# Side-chain swaps in an antibody Fv designed against monooxygenase YcnE

Target, monooxygenase YcnE from Bacillales: MEITITAILKAHPGKEEALQQALDAVIPPSRQEEGCLTYVLHESIDEPGTFVFYEKYRDEAALDAHINSDHYQAYRKQAETLLAVRDVYRLREI

Starting antibody Fv: VH: QVQLVQSGAEVKKPGASVKVSCKASGYSFLIYYIHWVRQAPGQGLEWIGYIKPSNGNTYYNQKFKNRVTMTRDTSTSTAYMELSRLRSEDTAVYYCARDDPWDPLIREGFDIWGQGTTLTVSS VL: DIQMTQSPSSLSASVGDRVTITCKASQSLSGSYYSYLNWYQQKPGKAPKLLIYAASRLQSGVPSRFSGSGSGTDFTLTISPVQAEDFATYYCQQSSGDPTTFGAGTKLELK

Predicted complex (target, then binder):
Amino acid sequence: MEITITAILKAHPGKEEALQQALDAVIPPSRQEEGCLTYVLHESIDEPGTFVFYEKYRDEAALDAHINSDHYQAYRKQAETLLAVRDVYRLREI
Amino acid sequence: QVQLVQSGAEVKKPGASVKVSCKASGYSFLIYYIHWVRQAPGQGLEWIGYIKPSNGNTYYNQKFKNRVTMTRDTSTSTAYMELSRLRSEDTAVYYCARDDPWDPLIREGFDIWGQGTTLTVSS
Amino acid sequence: DIQMTQSPSSLSASVGDRVTITCKASQSLSGSYYSYLNWYQQKPGKAPKLLIYAASRLQSGVPSRFSGSGSGTDFTLTISPVQAEDFATYYCQQSSGDPTTFGAGTKLELK
């Protein structure tokens, strides 16, 4: 069963540019993953600087492969000091 | 470098309170949970509770719920645990530990621990 | 609370040996894809160190001579080959139920 993920992200004040660079860098290799069906970054219209990933994976094994990938782990290491908000939801279409 | 540094050893009498600090550095304090775990001499590990630094929300093991208070100061990236009405059986090493909610589906365990704070409660 | 039973409580080994330590939970620790069981190493006077998470996933920086296996209620930590720095106490932890609980520990001693 497909896995749909939304991740809401906001940097600490003064860290916005560094966060943007990390977000931009993780997108192309994530999209190249065999099991990654969707990987799109959005910015909130009403709250500029609040970013939202919308992601879909073929199954839980595909999500696990994404989580353990070099590009994701590099992103996570970069973001560890940059993020003030990181809220992650697994979603079902209704 | 990611680390948690705790306050020094405490000696207390029964009935007193203790407040232990845990200062985080090298990562975003707000997005990781801080757990508290204790270890009595010669014994295993016992979970006390956690705090979510971004909003201050806490969740306590029912064993401690009436005696423990966890707080944080986001400006100093410091978590605190206060234990009141101390008894001799509260003698233990108290650890803070980071819980990584980064990928909550995987639950990656406590990846960073403080060095421990020794509490001795004796008459 | 989920009870965690470790065995043996202690064992002796020589450098180069293969050692197995078991951990049994009073109820299943398996979710839809992951098993919520962690292993920690603790040396005297030091904080625990995470070795294995999700039953079988090696924490970054931990040598590959450590491995974890199991699902449901039965889990195993294997050390092969044992090195001099591996003499320590090992704890399992379940993160499936509330509250999170630890096993009583297994002390690995030099023979």

The site spans a helical surface, carrying acidic E60 and D64 along with I67, Y72 and R76, and a neighbouring strand from A84 to R90. Binder residues take H: for the heavy chain or L: for the light chain, and target residues have no prefix. Numbering is sequential along each chain.

All structures and outcomes here come from computational prediction, and none is measured. Each variant is made from the running best, initially the starting design, and compared with it.

## H:W102->Y

Q: H:W102 in CDR-H3 hydrogen-bonds to Y72 and R86 and nestles against both, plus R76, A79 and L83. Is a tyrosine variant worth pursuing for binding?

A: No, it is predicted to bind far worse. No reliable pose emerges, perhaps because the smaller ring cannot fill the indole's space.

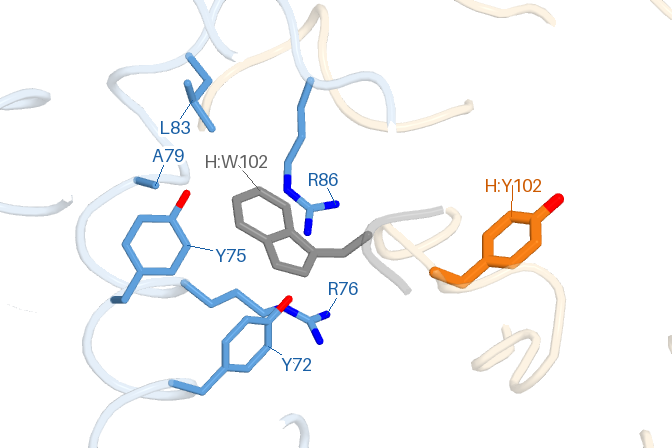
H:W102->Y laid onto the earlier pose, with the old side chain gray, the new one orange, and target residues including Y72, R76 and R86 blue. Only one of the repeated predictions is pictured each time, with dashes for its possible hydrogen bonds; only those that persist from model to model count as bonds in the text.

## H:G26->E

Q: H:G26 in CDR-H1 just grazes T81. Is glutamate here affinity-enhancing, affinity-reducing or affinity-neutral?

A: Affinity-neutral, as modelled. Glutamate also only brushes T81, so this position is probably too peripheral to matter.

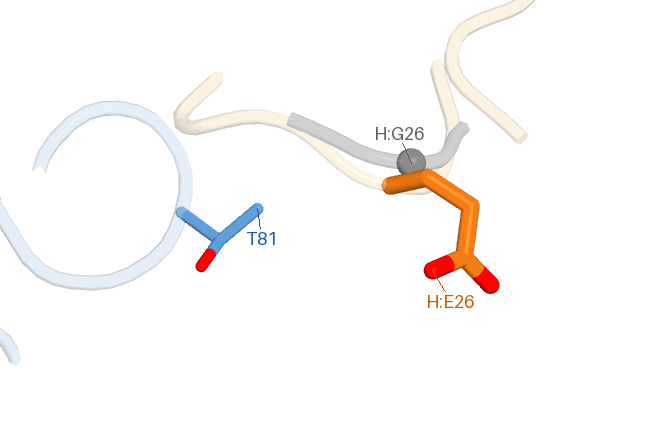
H:G26->E beside T81.

## L:S32->R

Q: L:S32 in CDR-L1 hydrogen-bonds to E60. Does arginine make the Fv a weaker binder?

A: Yes, weaker by prediction, and its placement is uncertain. Although its charge complements E60, arginine may be too long to replace a close hydroxyl contact.

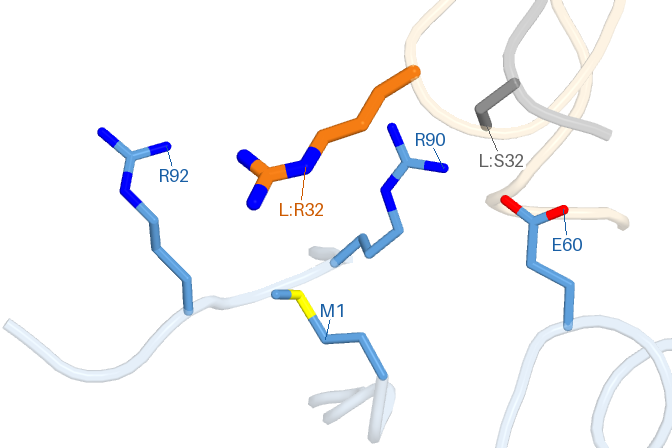
L:S32->R with E60, R90 and R92.

## H:D100->S

Q: H:D100 in CDR-H3 forms a salt bridge with R76. Is serine worth pursuing?

A: Not for binding, which is predicted to stay about the same. Serine hydrogen-bonds to R76 while neighbouring loop contacts rearrange, suggesting that a neutral polar partner suffices.

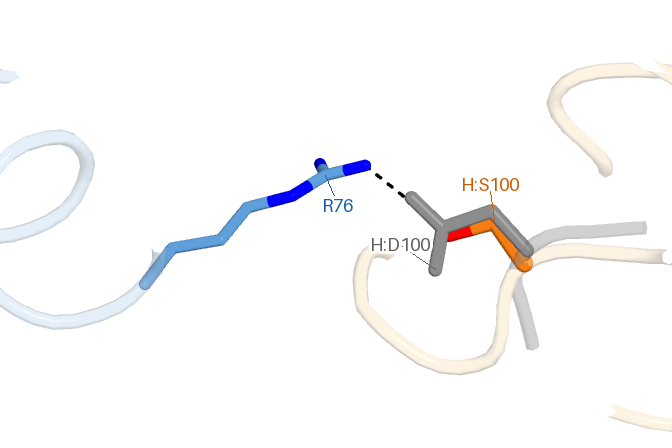
H:D100->S beside R76.

## H:L30->T

Q: H:L30 in CDR-H1 rests against H12 and A84. Does threonine enhance affinity, reduce it or leave it alone?

A: It enhances predicted affinity and joins the running best. Threonine hydrogen-bonds to the A84 backbone, while H:K52 and H:P101 gain hydrogen bonds with R86. The heavy chain may sit better along the strand, although H:S28 loses its backbone bond to E80.

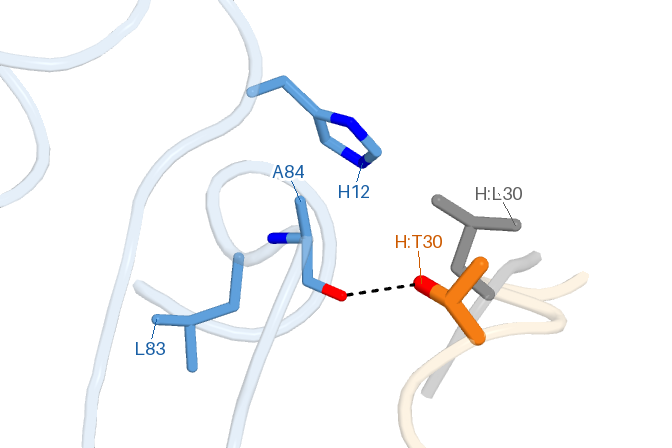
H:L30->T with H12, L83 and A84.

## H:W102->H

Q: H:W102 now lies against Y75, R76, L83 and R86, with a backbone hydrogen bond to Y72. Does histidine weaken binding?

A: Yes, computed binding is far weaker, with no dependable pose. Histidine retains a ring NH but probably offers too little nonpolar surface.

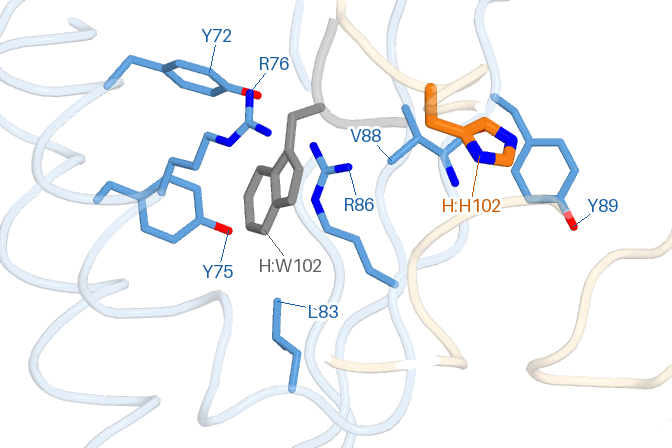
H:W102->H laid onto the earlier pose, among Y72, Y75, R76, L83 and R86.

## H:S28->H

Q: H:S28 in CDR-H1 hydrogen-bonds to the L83 backbone. Is the histidine variant worth pursuing?

A: No, it is expected to bind worse. Histidine instead bonds to the E80 backbone and leans on T81. New hydrogen bonds form along the strand, but those from H:K52 to R86 and L:S32 to E60 disappear, so the bulkier residue may nudge the whole Fv.

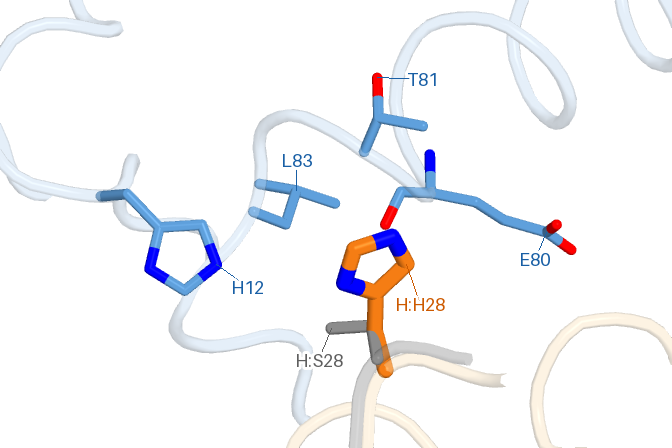
H:S28->H with H12, E80, T81 and L83.

## H:T30->Y

Q: H:T30 hydrogen-bonds to the A84 backbone. Is tyrosine affinity-enhancing, affinity-reducing or affinity-neutral?

A: Affinity-neutral in the prediction, so threonine stays. Tyrosine gives up the bond and rests against H12 and A84, as leucine does. That bond therefore seems dispensable, and the contacts do not explain why leucine fares worse.

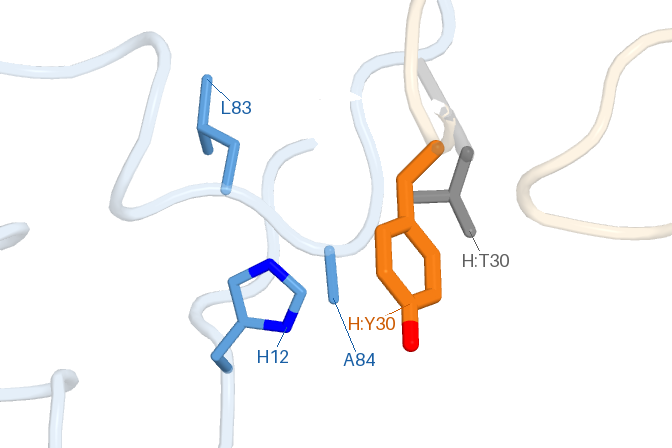
H:T30->Y with H12, L83 and A84.

## H:W102->Q

Q: H:W102 spans the helix at Y75 and R76 and the strand at R86. Does glutamine make a weaker binder?

A: Yes, weaker as modelled. Glutamine touches and hydrogen-bonds to Y72 and R86, but contact with Y75, R76 and L83 is lost, as are the R86 bonds of H:K52 and H:P101. Polar contacts apparently cannot replace the broad indole.

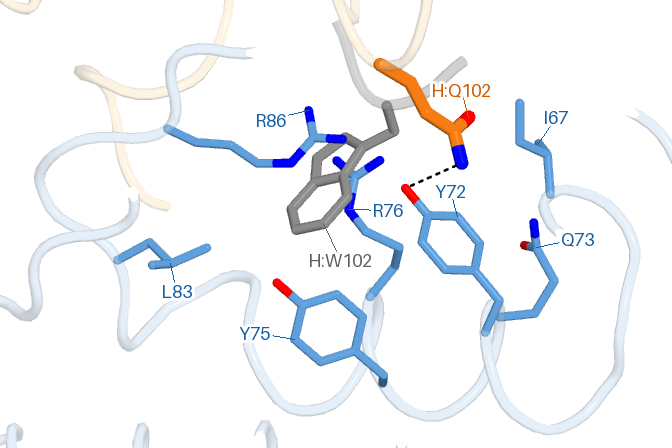
H:W102->Q among Y72, Y75, R76, L83 and R86.

## L:Y33->K

Q: L:Y33 in CDR-L1 covers E60, A61 and D64 and makes a backbone hydrogen bond to E60. Is lysine worth pursuing?

A: No, predicted binding is far worse. Lysine keeps the backbone bond and forms a salt bridge with D64, but the ring's packing goes, along with that of L:Y34 against D64. Covering this acidic patch seems to matter more than matching its charge.

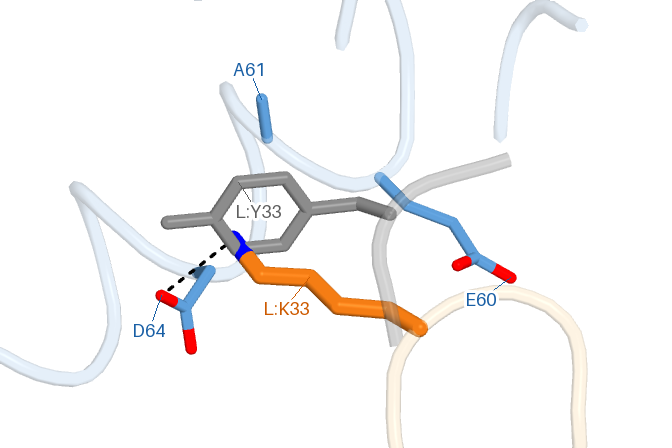
L:Y33->K with E60, A61 and D64.

## H:P101->Q

Q: H:P101 in CDR-H3 makes a backbone hydrogen bond to R86. Does glutamine raise, lower or preserve affinity?

A: It roughly preserves computed affinity. Glutamine has no lasting target contact, but gains elsewhere, including H:W102 settling against Y72, may compensate.

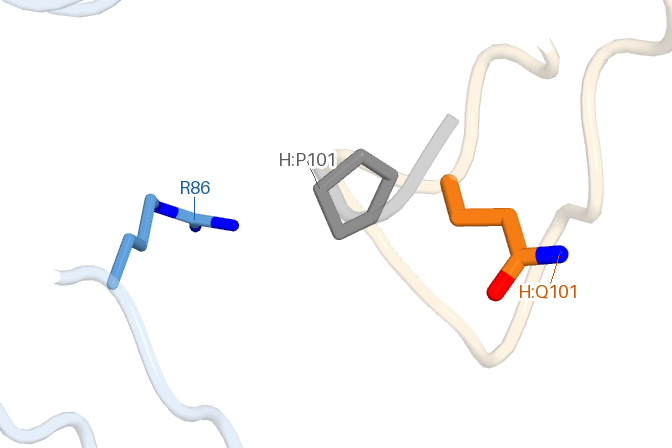
H:P101->Q beside R86.

## L:P99->S

Q: L:P99 in CDR-L3 makes no consistent contact with the target. Does serine weaken binding?

A: Yes, the prediction is weaker. Serine makes no lasting contact either, yet H:K52 and H:P101 lose their bonds to R86. The effect looks indirect, with proline's rigidity possibly supporting nearby loops.

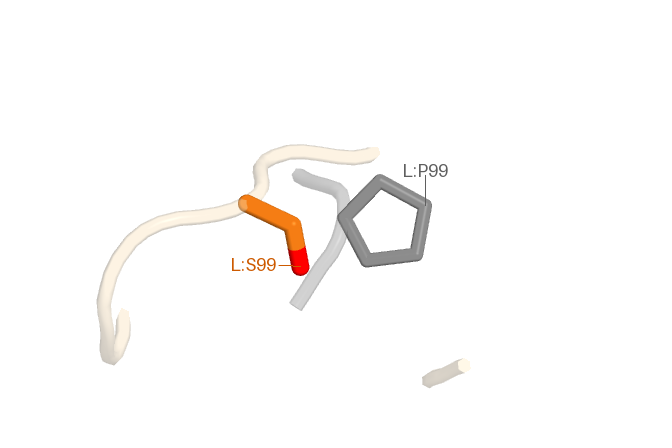
L:P99->S, with the old binder laid onto the new pose and no target residue near enough to draw.

## H:W102->R

Q: The neighbours of H:W102 include Y75, L83 and two arginines, R76 and R86. Is an arginine variant worth pursuing?

A: No, it is expected to bind far worse, and no trustworthy pose is found. Charge repulsion may compound the loss of the indole.

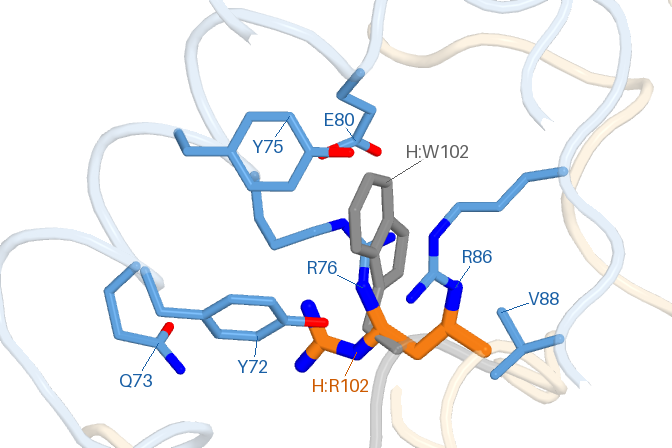
H:W102->R among Y72, Y75, R76, E80 and R86.

## L:Y36->E

Q: L:Y36 in CDR-L1 lightly brushes E60 and R90. Is glutamate affinity-enhancing, affinity-reducing or affinity-neutral?

A: Affinity-neutral, by prediction. Glutamate finds no stable partner on the target, suggesting that the ring's glancing contacts contribute little.

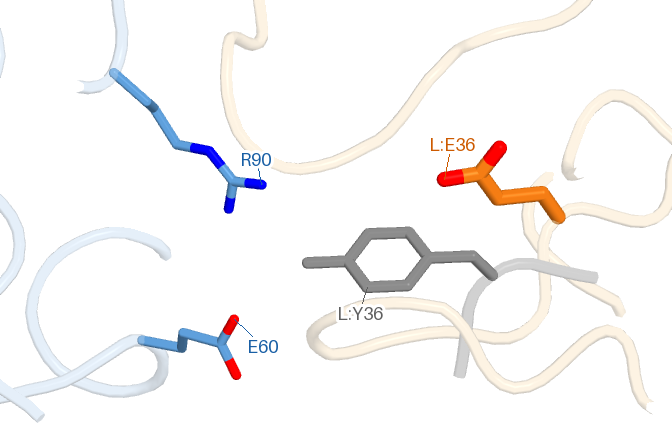
L:Y36->E with E60 and R90.

## H:D103->N

Q: H:D103 in CDR-H3 sits against I67. Does asparagine make the Fv a weaker binder?

A: No, a far stronger one as modelled, and the swap joins the running best. Asparagine still sits against I67, and H:P104 gains contact with V88, though H:W102 loses Y75 and L83. Removing a negative charge beside nonpolar I67 and near acidic D64 plausibly eases burial and relieves repulsion while preserving shape.

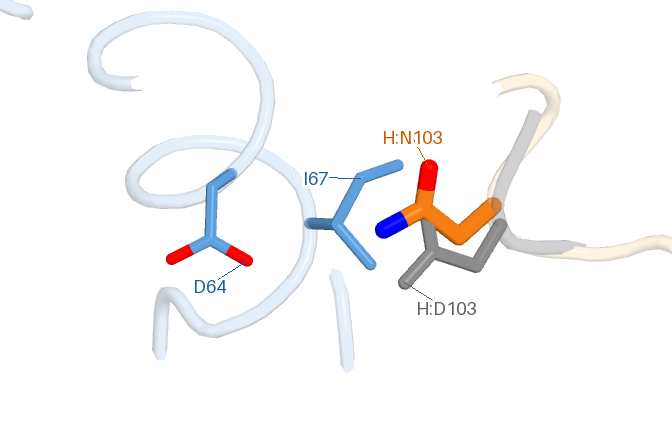
H:D103->N with D64 and I67.

## H:S54->R

Q: H:S54 in CDR-H2 scarcely reaches A84 and D87. Is arginine worth pursuing?

A: Not for binding, where the prediction hardly moves. Arginine lies against V85 and forms a salt bridge with D87, but losses elsewhere, including the H:K52 bond to R86, may cancel the gain.

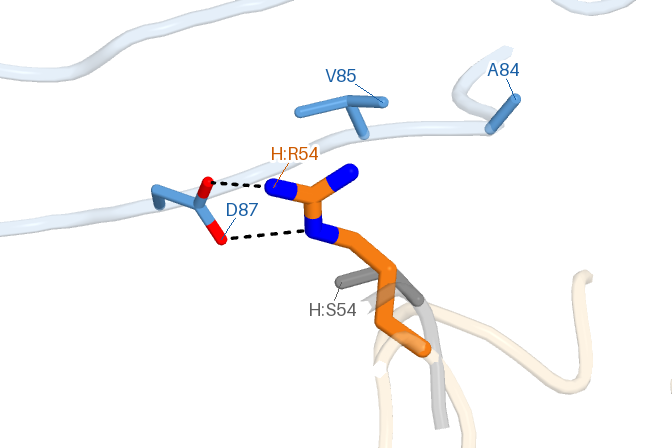
H:S54->R with A84, V85 and D87.

## L:Y33->I

Q: L:Y33 covers E60, A61 and D64 and now hydrogen-bonds to both acidic residues. Does isoleucine enhance, reduce or preserve affinity?

A: It reduces predicted affinity. Isoleucine touches the same residues but makes neither hydrogen bond. Tyrosine's advantage is probably that it combines packing with polar contacts.

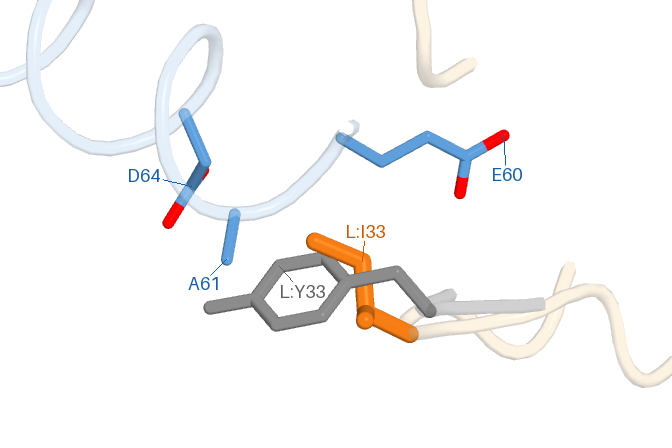
L:Y33->I with E60, A61 and D64.

## L:S32->G

Q: L:S32 still hydrogen-bonds to E60. Does glycine weaken binding?

A: Yes, computed binding is far weaker. Glycine only skims E60, and the distant H:S28 bond to H12 also goes. As with arginine, losing the hydroxyl is a likely cause, and glycine may loosen the loop as well.

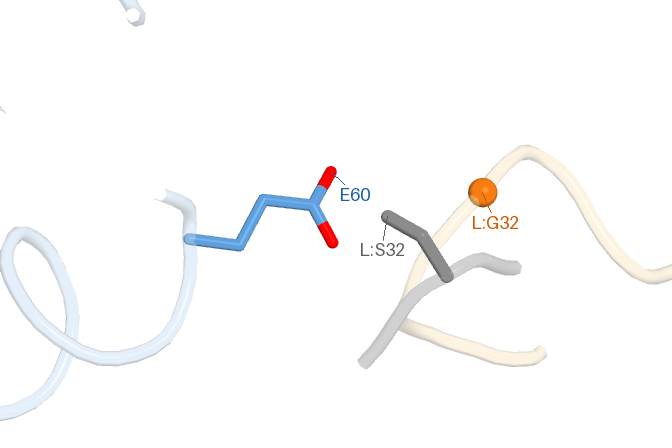
L:S32->G beside E60.

## The overall best design

The best design carries H:L30->T/H:D103->N and is predicted to bind far better than the start, with a confidently modelled interface.

Final sequence: VH: QVQLVQSGAEVKKPGASVKVSCKASGYSFTIYYIHWVRQAPGQGLEWIGYIKPSNGNTYYNQKFKNRVTMTRDTSTSTAYMELSRLRSEDTAVYYCARDDPWNPLIREGFDIWGQGTTLTVSS VL: DIQMTQSPSSLSASVGDRVTITCKASQSLSGSYYSYLNWYQQKPGKAPKLLIYAASRLQSGVPSRFSGSGSGTDFTLTISPVQAEDFATYYCQQSSGDPTTFGAGTKLELK

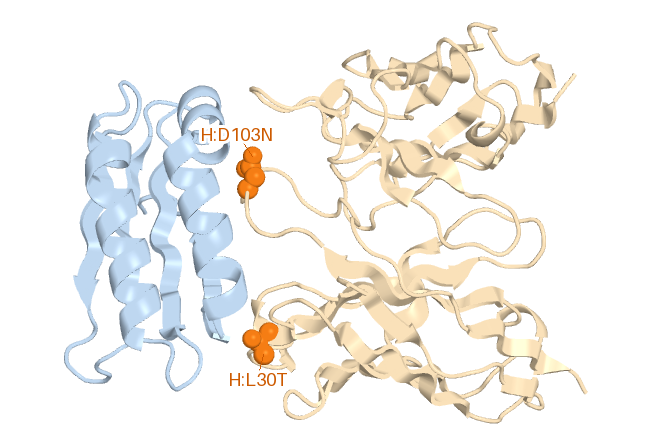
The whole final complex, with the target pale blue, the binder pale orange and the side chains of H:L30->T/H:D103->N as orange spheres.

## What this target wants from a binder

In CDR-H3, the predictions favor tryptophan at H:102, between the Y72 helix and R86, over tyrosine, histidine, glutamine or arginine. They strongly prefer neutral asparagine to aspartate at H:103, against I67. Either aspartate or serine at H:100 can partner R76.

Near L83 and A84, they favor a small serine at H:28, and threonine or tyrosine over leucine at H:30. At the acidic E60 and D64 patch, they favor serine at L:32 and tyrosine at L:33. Proline at L:99 is worth keeping despite its lack of direct contact.

The swaps to avoid are those that remove the indole, put histidine at H:28, or trade those CDR-L1 side chains for basic residues or ones that cannot hydrogen-bond. A new salt bridge is no assurance of progress, since neither the one to D64 nor the one to D87 improves predicted binding.